Q: The target is a CdiI family contact-dependent growth inhibition immunity protein from Acinetobacter.

Target sequence: MKHVNVYFNSQYIEVTSWNDGGCWLLNLDFEPIKLSTNVKNKILGESIQIALNAGKNIPPENVKNILFSPELDSLMTERDKKLMAEFGYKSKKALFKHMRKVSITYINDTYKISPSHQDGLDYSFTGLSKADEIILPNDATDEELGQAVRLAYEKCTSIY

Starting nanobody sequence: EVQLVESGGGLVQPGRSLTLSCAASGFAVSTTAIGWYRQAPGKQRELVAAIVVGKAYYADSVKGRFTISRDNAKNSIYLQMNSLRPEDTALYYCAAAFSSTGKMYWGQGTQVTVSS

A model of the two together, with the target as the first chain:
Amino acid sequence: MKHVNVYFNSQYIEVTSWNDGGCWLLNLDFEPIKLSTNVKNKILGESIQIALNAGKNIPPENVKNILFSPELDSLMTERDKKLMAEFGYKSKKALFKHMRKVSITYINDTYKISPSHQDGLDYSFTGLSKADEIILPNDATDEELGQAVRLAYEKCTSIY
Amino acid sequence: EVQLVESGGGLVQPGRSLTLSCAASGFAVSTTAIGWYRQAPGKQRELVAAIVVGKAYYADSVKGRFTISRDNAKNSIYLQMNSLRPEDTALYYCAAAFSSTGKMYWGQGTQVTVSS
Repeated sequence: MKHVNVYFNSQYIEVTSWNDGGCWLLNLDFEPIKLSTNVKNKILGESIQIALNAGKNIPPENVKNILFSPELDSLMTERDKKLMAEFGYKSKKALFKHMRKVSITYINDTYKISPSHQDGLDYSFTGLSKADEIILPNDATDEELGQAVRLAYEKCTSIY
Repeated sequence: EVQLVESGGGLVQPGRSLTLSCAASGFAVSTTAIGWYRQAPGKQRELVAAIVVGKAYYADSVKGRFTISRDNAKNSIYLQMNSLRPEDTALYYCAAAFSSTGKMYWGQGTQVTVSS
């Protein structure tokens, strides 16, 4: 399986790549693609394809070392600081307050595009109902993929 | 809010057994990587045992003596510690690691002292 999270915020769209270790693990070898909030659907879809293709399989024996690494928390903190500085967010609260996440999983020769619910002022997001997911065939164009992601974006919810 | 509360620590003689409990709230233990760390005085905190993607892992120093288990209905994990040794003396922490956020959450710890 391949997996991408797209984070939408007031000043940017961020496309991230995830590795498969039996759970989703942030791909630290992939530099997230930063896009303007008004990017064309074709470019958004193209960026998602690049991030999907960057995903790796992680051997089960290595997963615990990654998840329980003290370095992971500090790397995520540095990521937040860089986004805040680059895009002018004055606090972590401001960074997360209106953030939305759309997930894309490539599985069984289909794209599954999933909106989410934000549970807190961090990267904590939970899935919505299966009825809110968008399924695209493997021959979907970059334009169609970008359009579907923006449709899923409109379905996202938050406690804020 | 994510919370982890350890219990079951105490003073025990070498060769005896002890069971630690960790009650979790604010998340389901079935959905995270979760386990036990320990820190002896003057030493680095070390991972003792964990459940990651439904599989148990152990530090070499405790293999065959310690068993981690999970009870999803009680939203708890346990550490059964058998054949305890003085070098197992430490503050034991329950910890959960969330791959989606890159965050770790820690309990307050429970003291285990193994001494004659």

A: All structures and binding effects here are computed, not measured.

Q: With each chain numbered sequentially, what does p.Gly35Asn in the binder's CDR1 do?

A: Its predicted effect is negative. Gly35 only grazes target Phe68, and with asparagine the binder has no reliable placement. There may be too little room for that side chain.

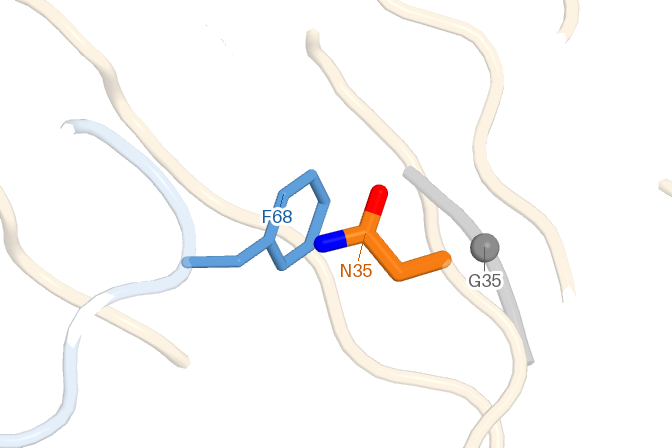
The p.Gly35Asn variant is laid onto the earlier pose beside target Phe68, with the old side chain gray, the new one orange and the target blue. In every panel, a dashed line is a polar contact in that particular model; only those that persist from model to model count as bonds in the text.

Q: What about p.Ser100Lys in CDR3?

A: The prediction is negative. Ser100 lightly touches target Trp18 and Tyr123, and putting a long, charged lysine there leaves the complex uncertain.

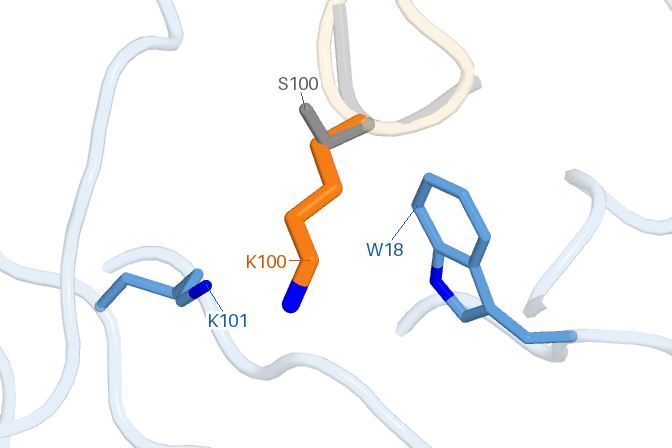
The change p.Ser100Lys is shown with target Trp18 and Lys101.

Q: How do p.Val53Tyr in CDR2 and p.Tyr105Lys in CDR3 fare together?

A: They have a negative predicted effect. Val53 rests against target Gly22 and Cys23, while Tyr105 brushes target Asp122. The variant has no dependable pose, and neither change can be blamed individually.

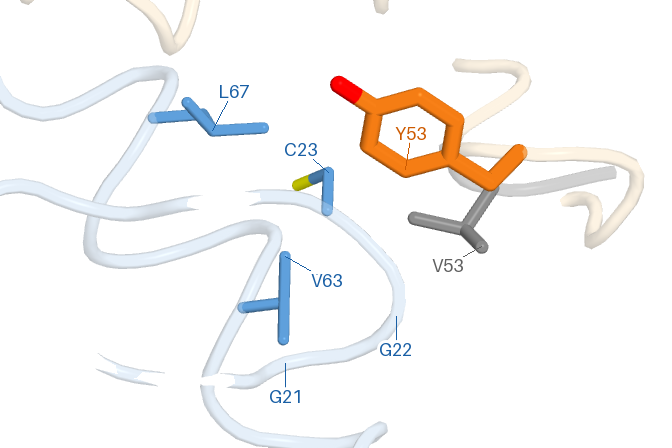
Here p.Val53Tyr is overlaid on the earlier pose, near target Gly22, Cys23 and Val63.

Q: And p.Val52Tyr in CDR2?

A: The predicted effect is about neutral, so valine stays. Val52 lies against target Val63, Lys64 and Phe68. Tyrosine keeps those contacts and reaches Leu67, but binder Tyr57 loses its hydrogen bond to the backbone of target Pro60. The gain and loss may cancel.

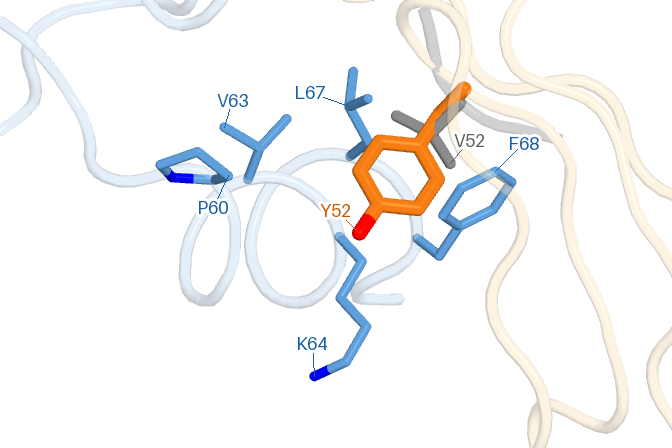
The change p.Val52Tyr appears with target Pro60, Val63, Lys64, Leu67 and Phe68.

Q: What happens with p.Ser100Ala?

A: This step comes out negative in the prediction. Serine's light contact with target Trp18 and Tyr123 gives way to an uncertain pose. Since both alanine and lysine do worse, the small hydroxyl side chain may matter, though the contacts do not show why.

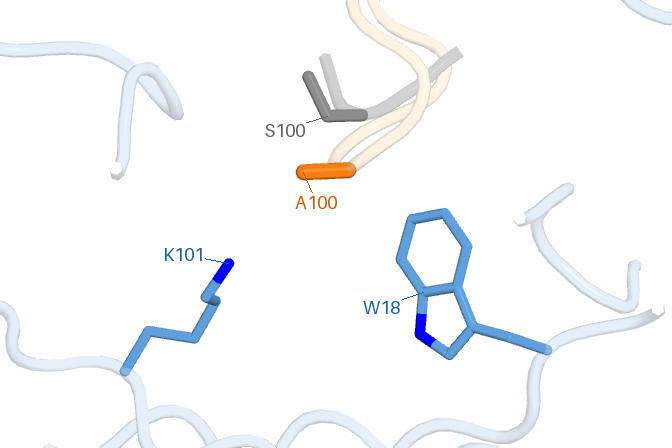
Target Trp18 and Lys101 are drawn with p.Ser100Ala.

Q: What does p.Ser99Gln do, next door in CDR3?

A: Its computed effect is negative. Ser99 hydrogen-bonds to the backbone of Trp24 in a target strand, whereas glutamine yields no convincing complex. It is probably too long to make the same bond.

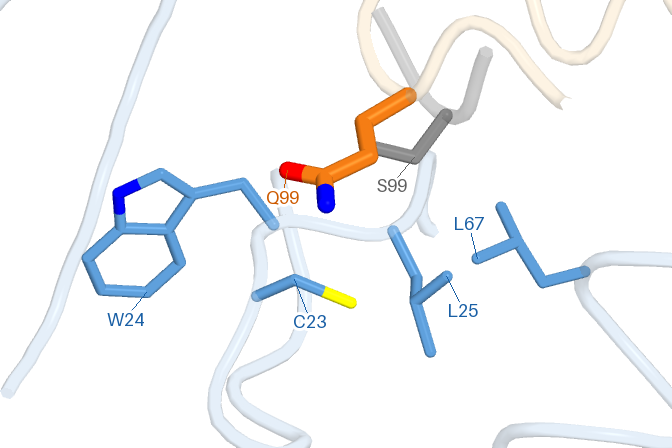
The change p.Ser99Gln is shown with target Cys23, Trp24, Leu25 and Leu67.

Q: Suppose p.Val52Trp is paired with p.Met104Trp in CDR3?

A: The predicted effect is negative. Both original residues press on target Phe68, with Val52 also meeting Val63 and Lys64. The variant cannot be placed with confidence. Two large rings may crowd this patch, but their effects are not separated.

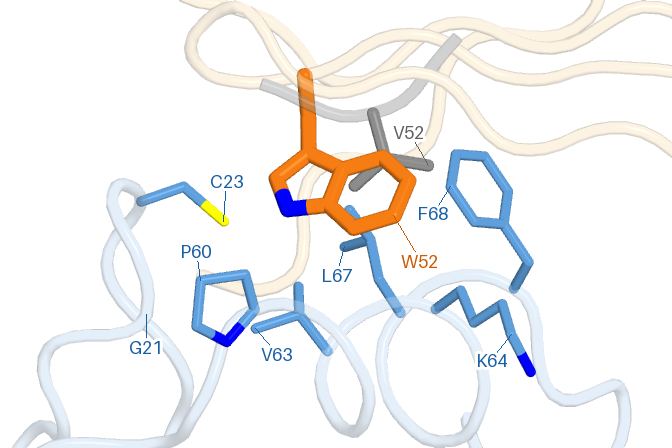
Here p.Val52Trp appears with target Val63, Lys64, Leu67 and Phe68.

Q: How about p.Tyr57Arg in CDR2?

A: That is predicted to be negative. Tyr57 lies against target Lys64 and bonds to the Pro60 backbone, while arginine gives no reliable pose. Losing the ring and bringing a positive charge near lysine could both contribute.

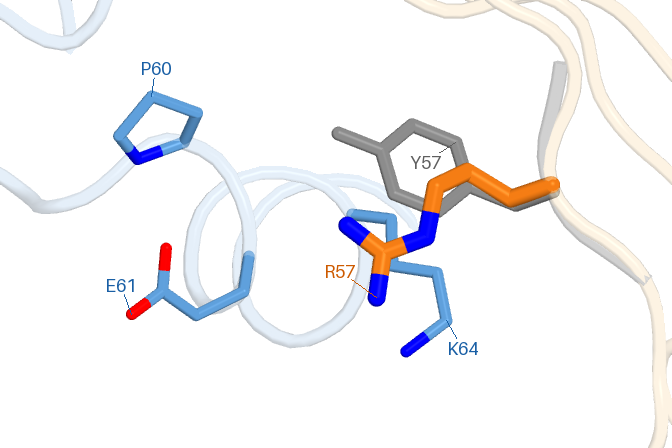
The p.Tyr57Arg variant is laid onto the earlier pose beside target Pro60, Glu61 and Lys64.

Q: What comes of p.Val53Ile?

A: A negative predicted effect, so the start is still the best design so far. Valine fits against target Gly22 and Cys23, and one extra carbon makes the placement uncertain. This target loop may leave little room, consistent with the earlier step containing tyrosine here.

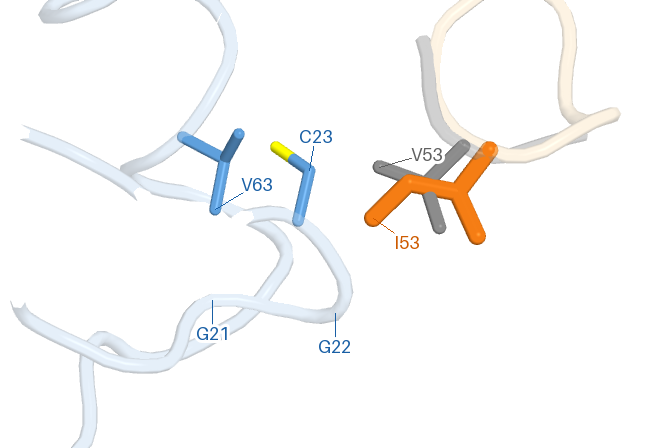
Target Gly21, Gly22, Cys23 and Val63 are drawn with p.Val53Ile.

Q: And p.Gly102Met in CDR3?

A: The predicted effect is strongly positive, making this the best design so far. Glycine only skims target Leu72, Asp73 and Met76. Methionine settles against Leu25 and Leu26 on a target strand and the helical Leu72 and Met76, apparently filling a hydrophobic space. Binder Ser99 also gains contact with target Cys23 and Leu67.

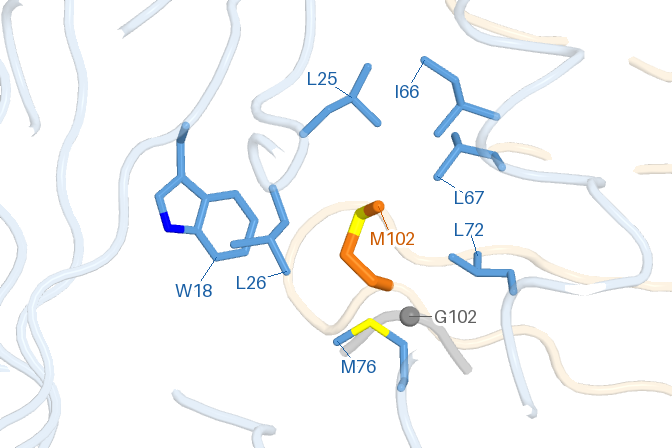
The change p.Gly102Met is shown with target Leu25, Leu26, Leu72 and Met76.

Q: What does p.Met102Leu do to that design?

A: The computed effect is negative, and methionine stays. Leucine still meets target Leu26, Leu72 and Met76 but loses Leu25. The reach of methionine's flexible, unbranched chain seems to matter as well as its hydrophobicity.

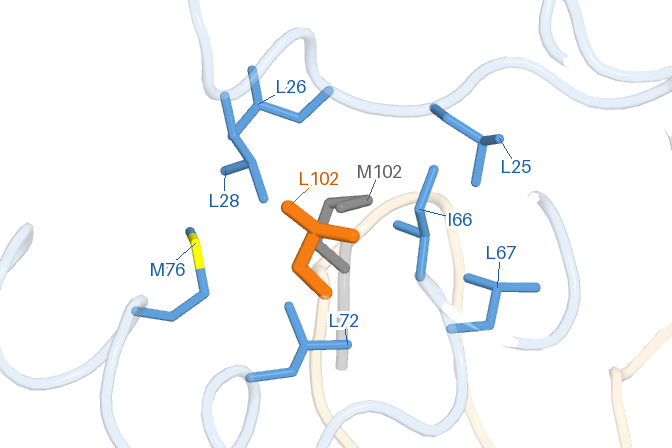
Here p.Met102Leu appears with target Leu25, Leu26, Leu72 and Met76.

Q: How does p.Met104Val fare?

A: Its predicted effect is positive, and it is carried forward. Like methionine, valine contacts target Phe68. Binder Ala95 now meets that residue, while binder Leu47 and Ala50 lose it and Tyr37 loses its hydrogen bond to the Phe68 backbone. A shorter side chain may let the ring sit differently, but these contacts do not clearly explain the gain.

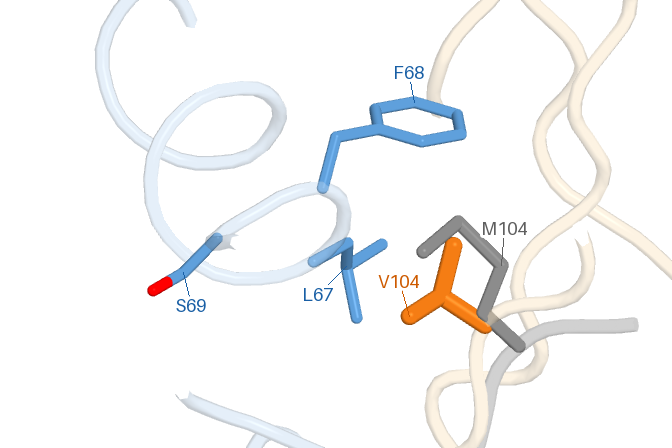
Target Leu67, Phe68 and Ser69 are drawn with p.Met104Val.

Q: What about p.Ala97Phe in CDR3?

A: The prediction is strongly negative, so alanine remains. Its methyl group sits against target Leu67 and Phe68, and with phenylalanine no trustworthy pose emerges. The ring probably needs space those target residues occupy.

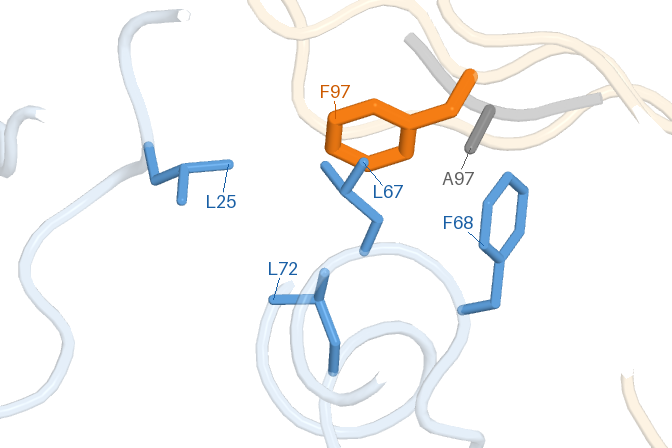
The change p.Ala97Phe is shown with target Leu25, Leu67, Phe68 and Leu72.

Q: What follows from p.Ala33Val in CDR1 together with p.Val104Gln?

A: The predicted effect is positive, and both are kept. Ala33 contacts target Phe68, and valine extends that nonpolar contact to Leu67. At position 104, glutamine trades contact with Phe68 for hydrogen bonds to the backbone of target Leu67 and Ser69. Either change could supply the benefit.

Elsewhere, binder Ala50 gains target Lys64 and binder Met102 gains Leu67, while binder Val52 loses Lys64 and Tyr57 loses its bond to target Pro60.

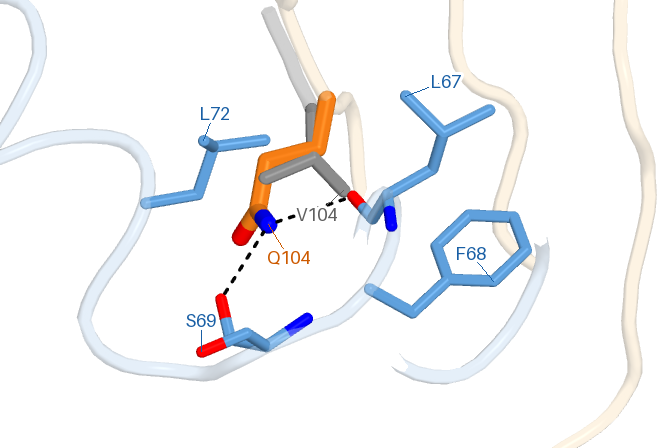
Here p.Val104Gln appears with target Leu67, Phe68, Ser69 and Leu72.

Q: And p.Tyr57Val with p.Ser100Thr?

A: The pair has a negative predicted effect, and neither is kept. Tyr57 spans target Glu61 and Lys64, whereas valine reaches only Lys64. Threonine, like serine, just brushes target Trp18 and Trp24. Binder Val52 regains target Lys64 as Ala50 loses it. The missing ring may be the cost, but threonine could contribute, since other replacements of Ser100 also do worse.

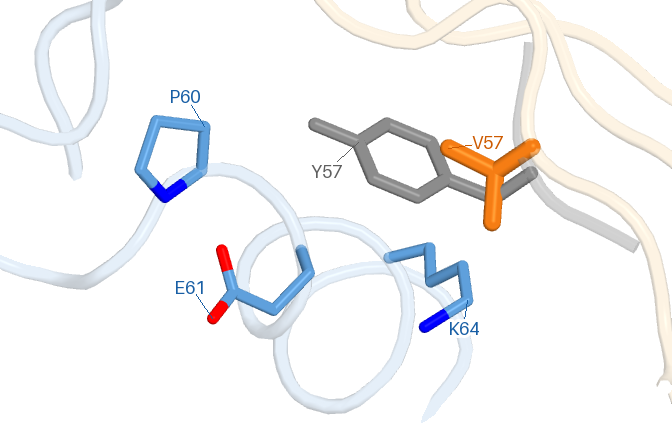
Target Pro60, Glu61 and Lys64 are drawn with p.Tyr57Val.

Q: Which design is best overall?

A: The one carrying p.Ala33Val, p.Gly102Met and p.Met104Gln relative to the start. Their combined predicted effect is strongly positive, and the interface is modelled with confidence.

Final sequence: EVQLVESGGGLVQPGRSLTLSCAASGFAVSTTVIGWYRQAPGKQRELVAAIVVGKAYYADSVKGRFTISRDNAKNSIYLQMNSLRPEDTALYYCAAAFSSTMKQYWGQGTQVTVSS

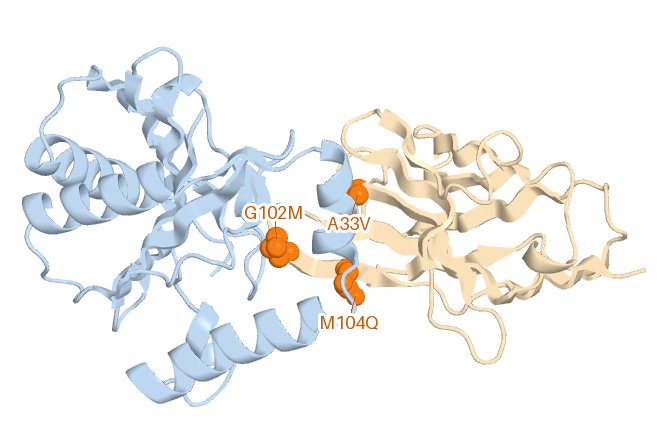
The whole final complex shows the target in pale blue and the binder in pale orange, with side chains that differ from the start as orange spheres.

Q: What does this target want from a binder?

A: The predictions favor a long, flexible hydrophobic side chain at binder position 102, where methionine reaches target Leu25, Leu26, Leu67, Leu72 and Met76. Around target Phe68, they favor compact nonpolar residues, the binder's Val33, Ala95 and Ala97, alongside the framework rings of Tyr37 and Trp106.

The favored polar contacts go to the target's backbone, from a short Ser99 to Trp24 and from Gln104, assessed only together with Val33, to Leu67 and Ser69. In CDR2, Val53 suits target Gly22 and Cys23, and the aromatic Tyr57 covers Glu61 and Lys64.

The predictions argue against a bulky ring at binder position 97 above all, and against enlarging Gly35, Val53 or Ser99, replacing Tyr57 or Ser100, and shortening Met102 to leucine.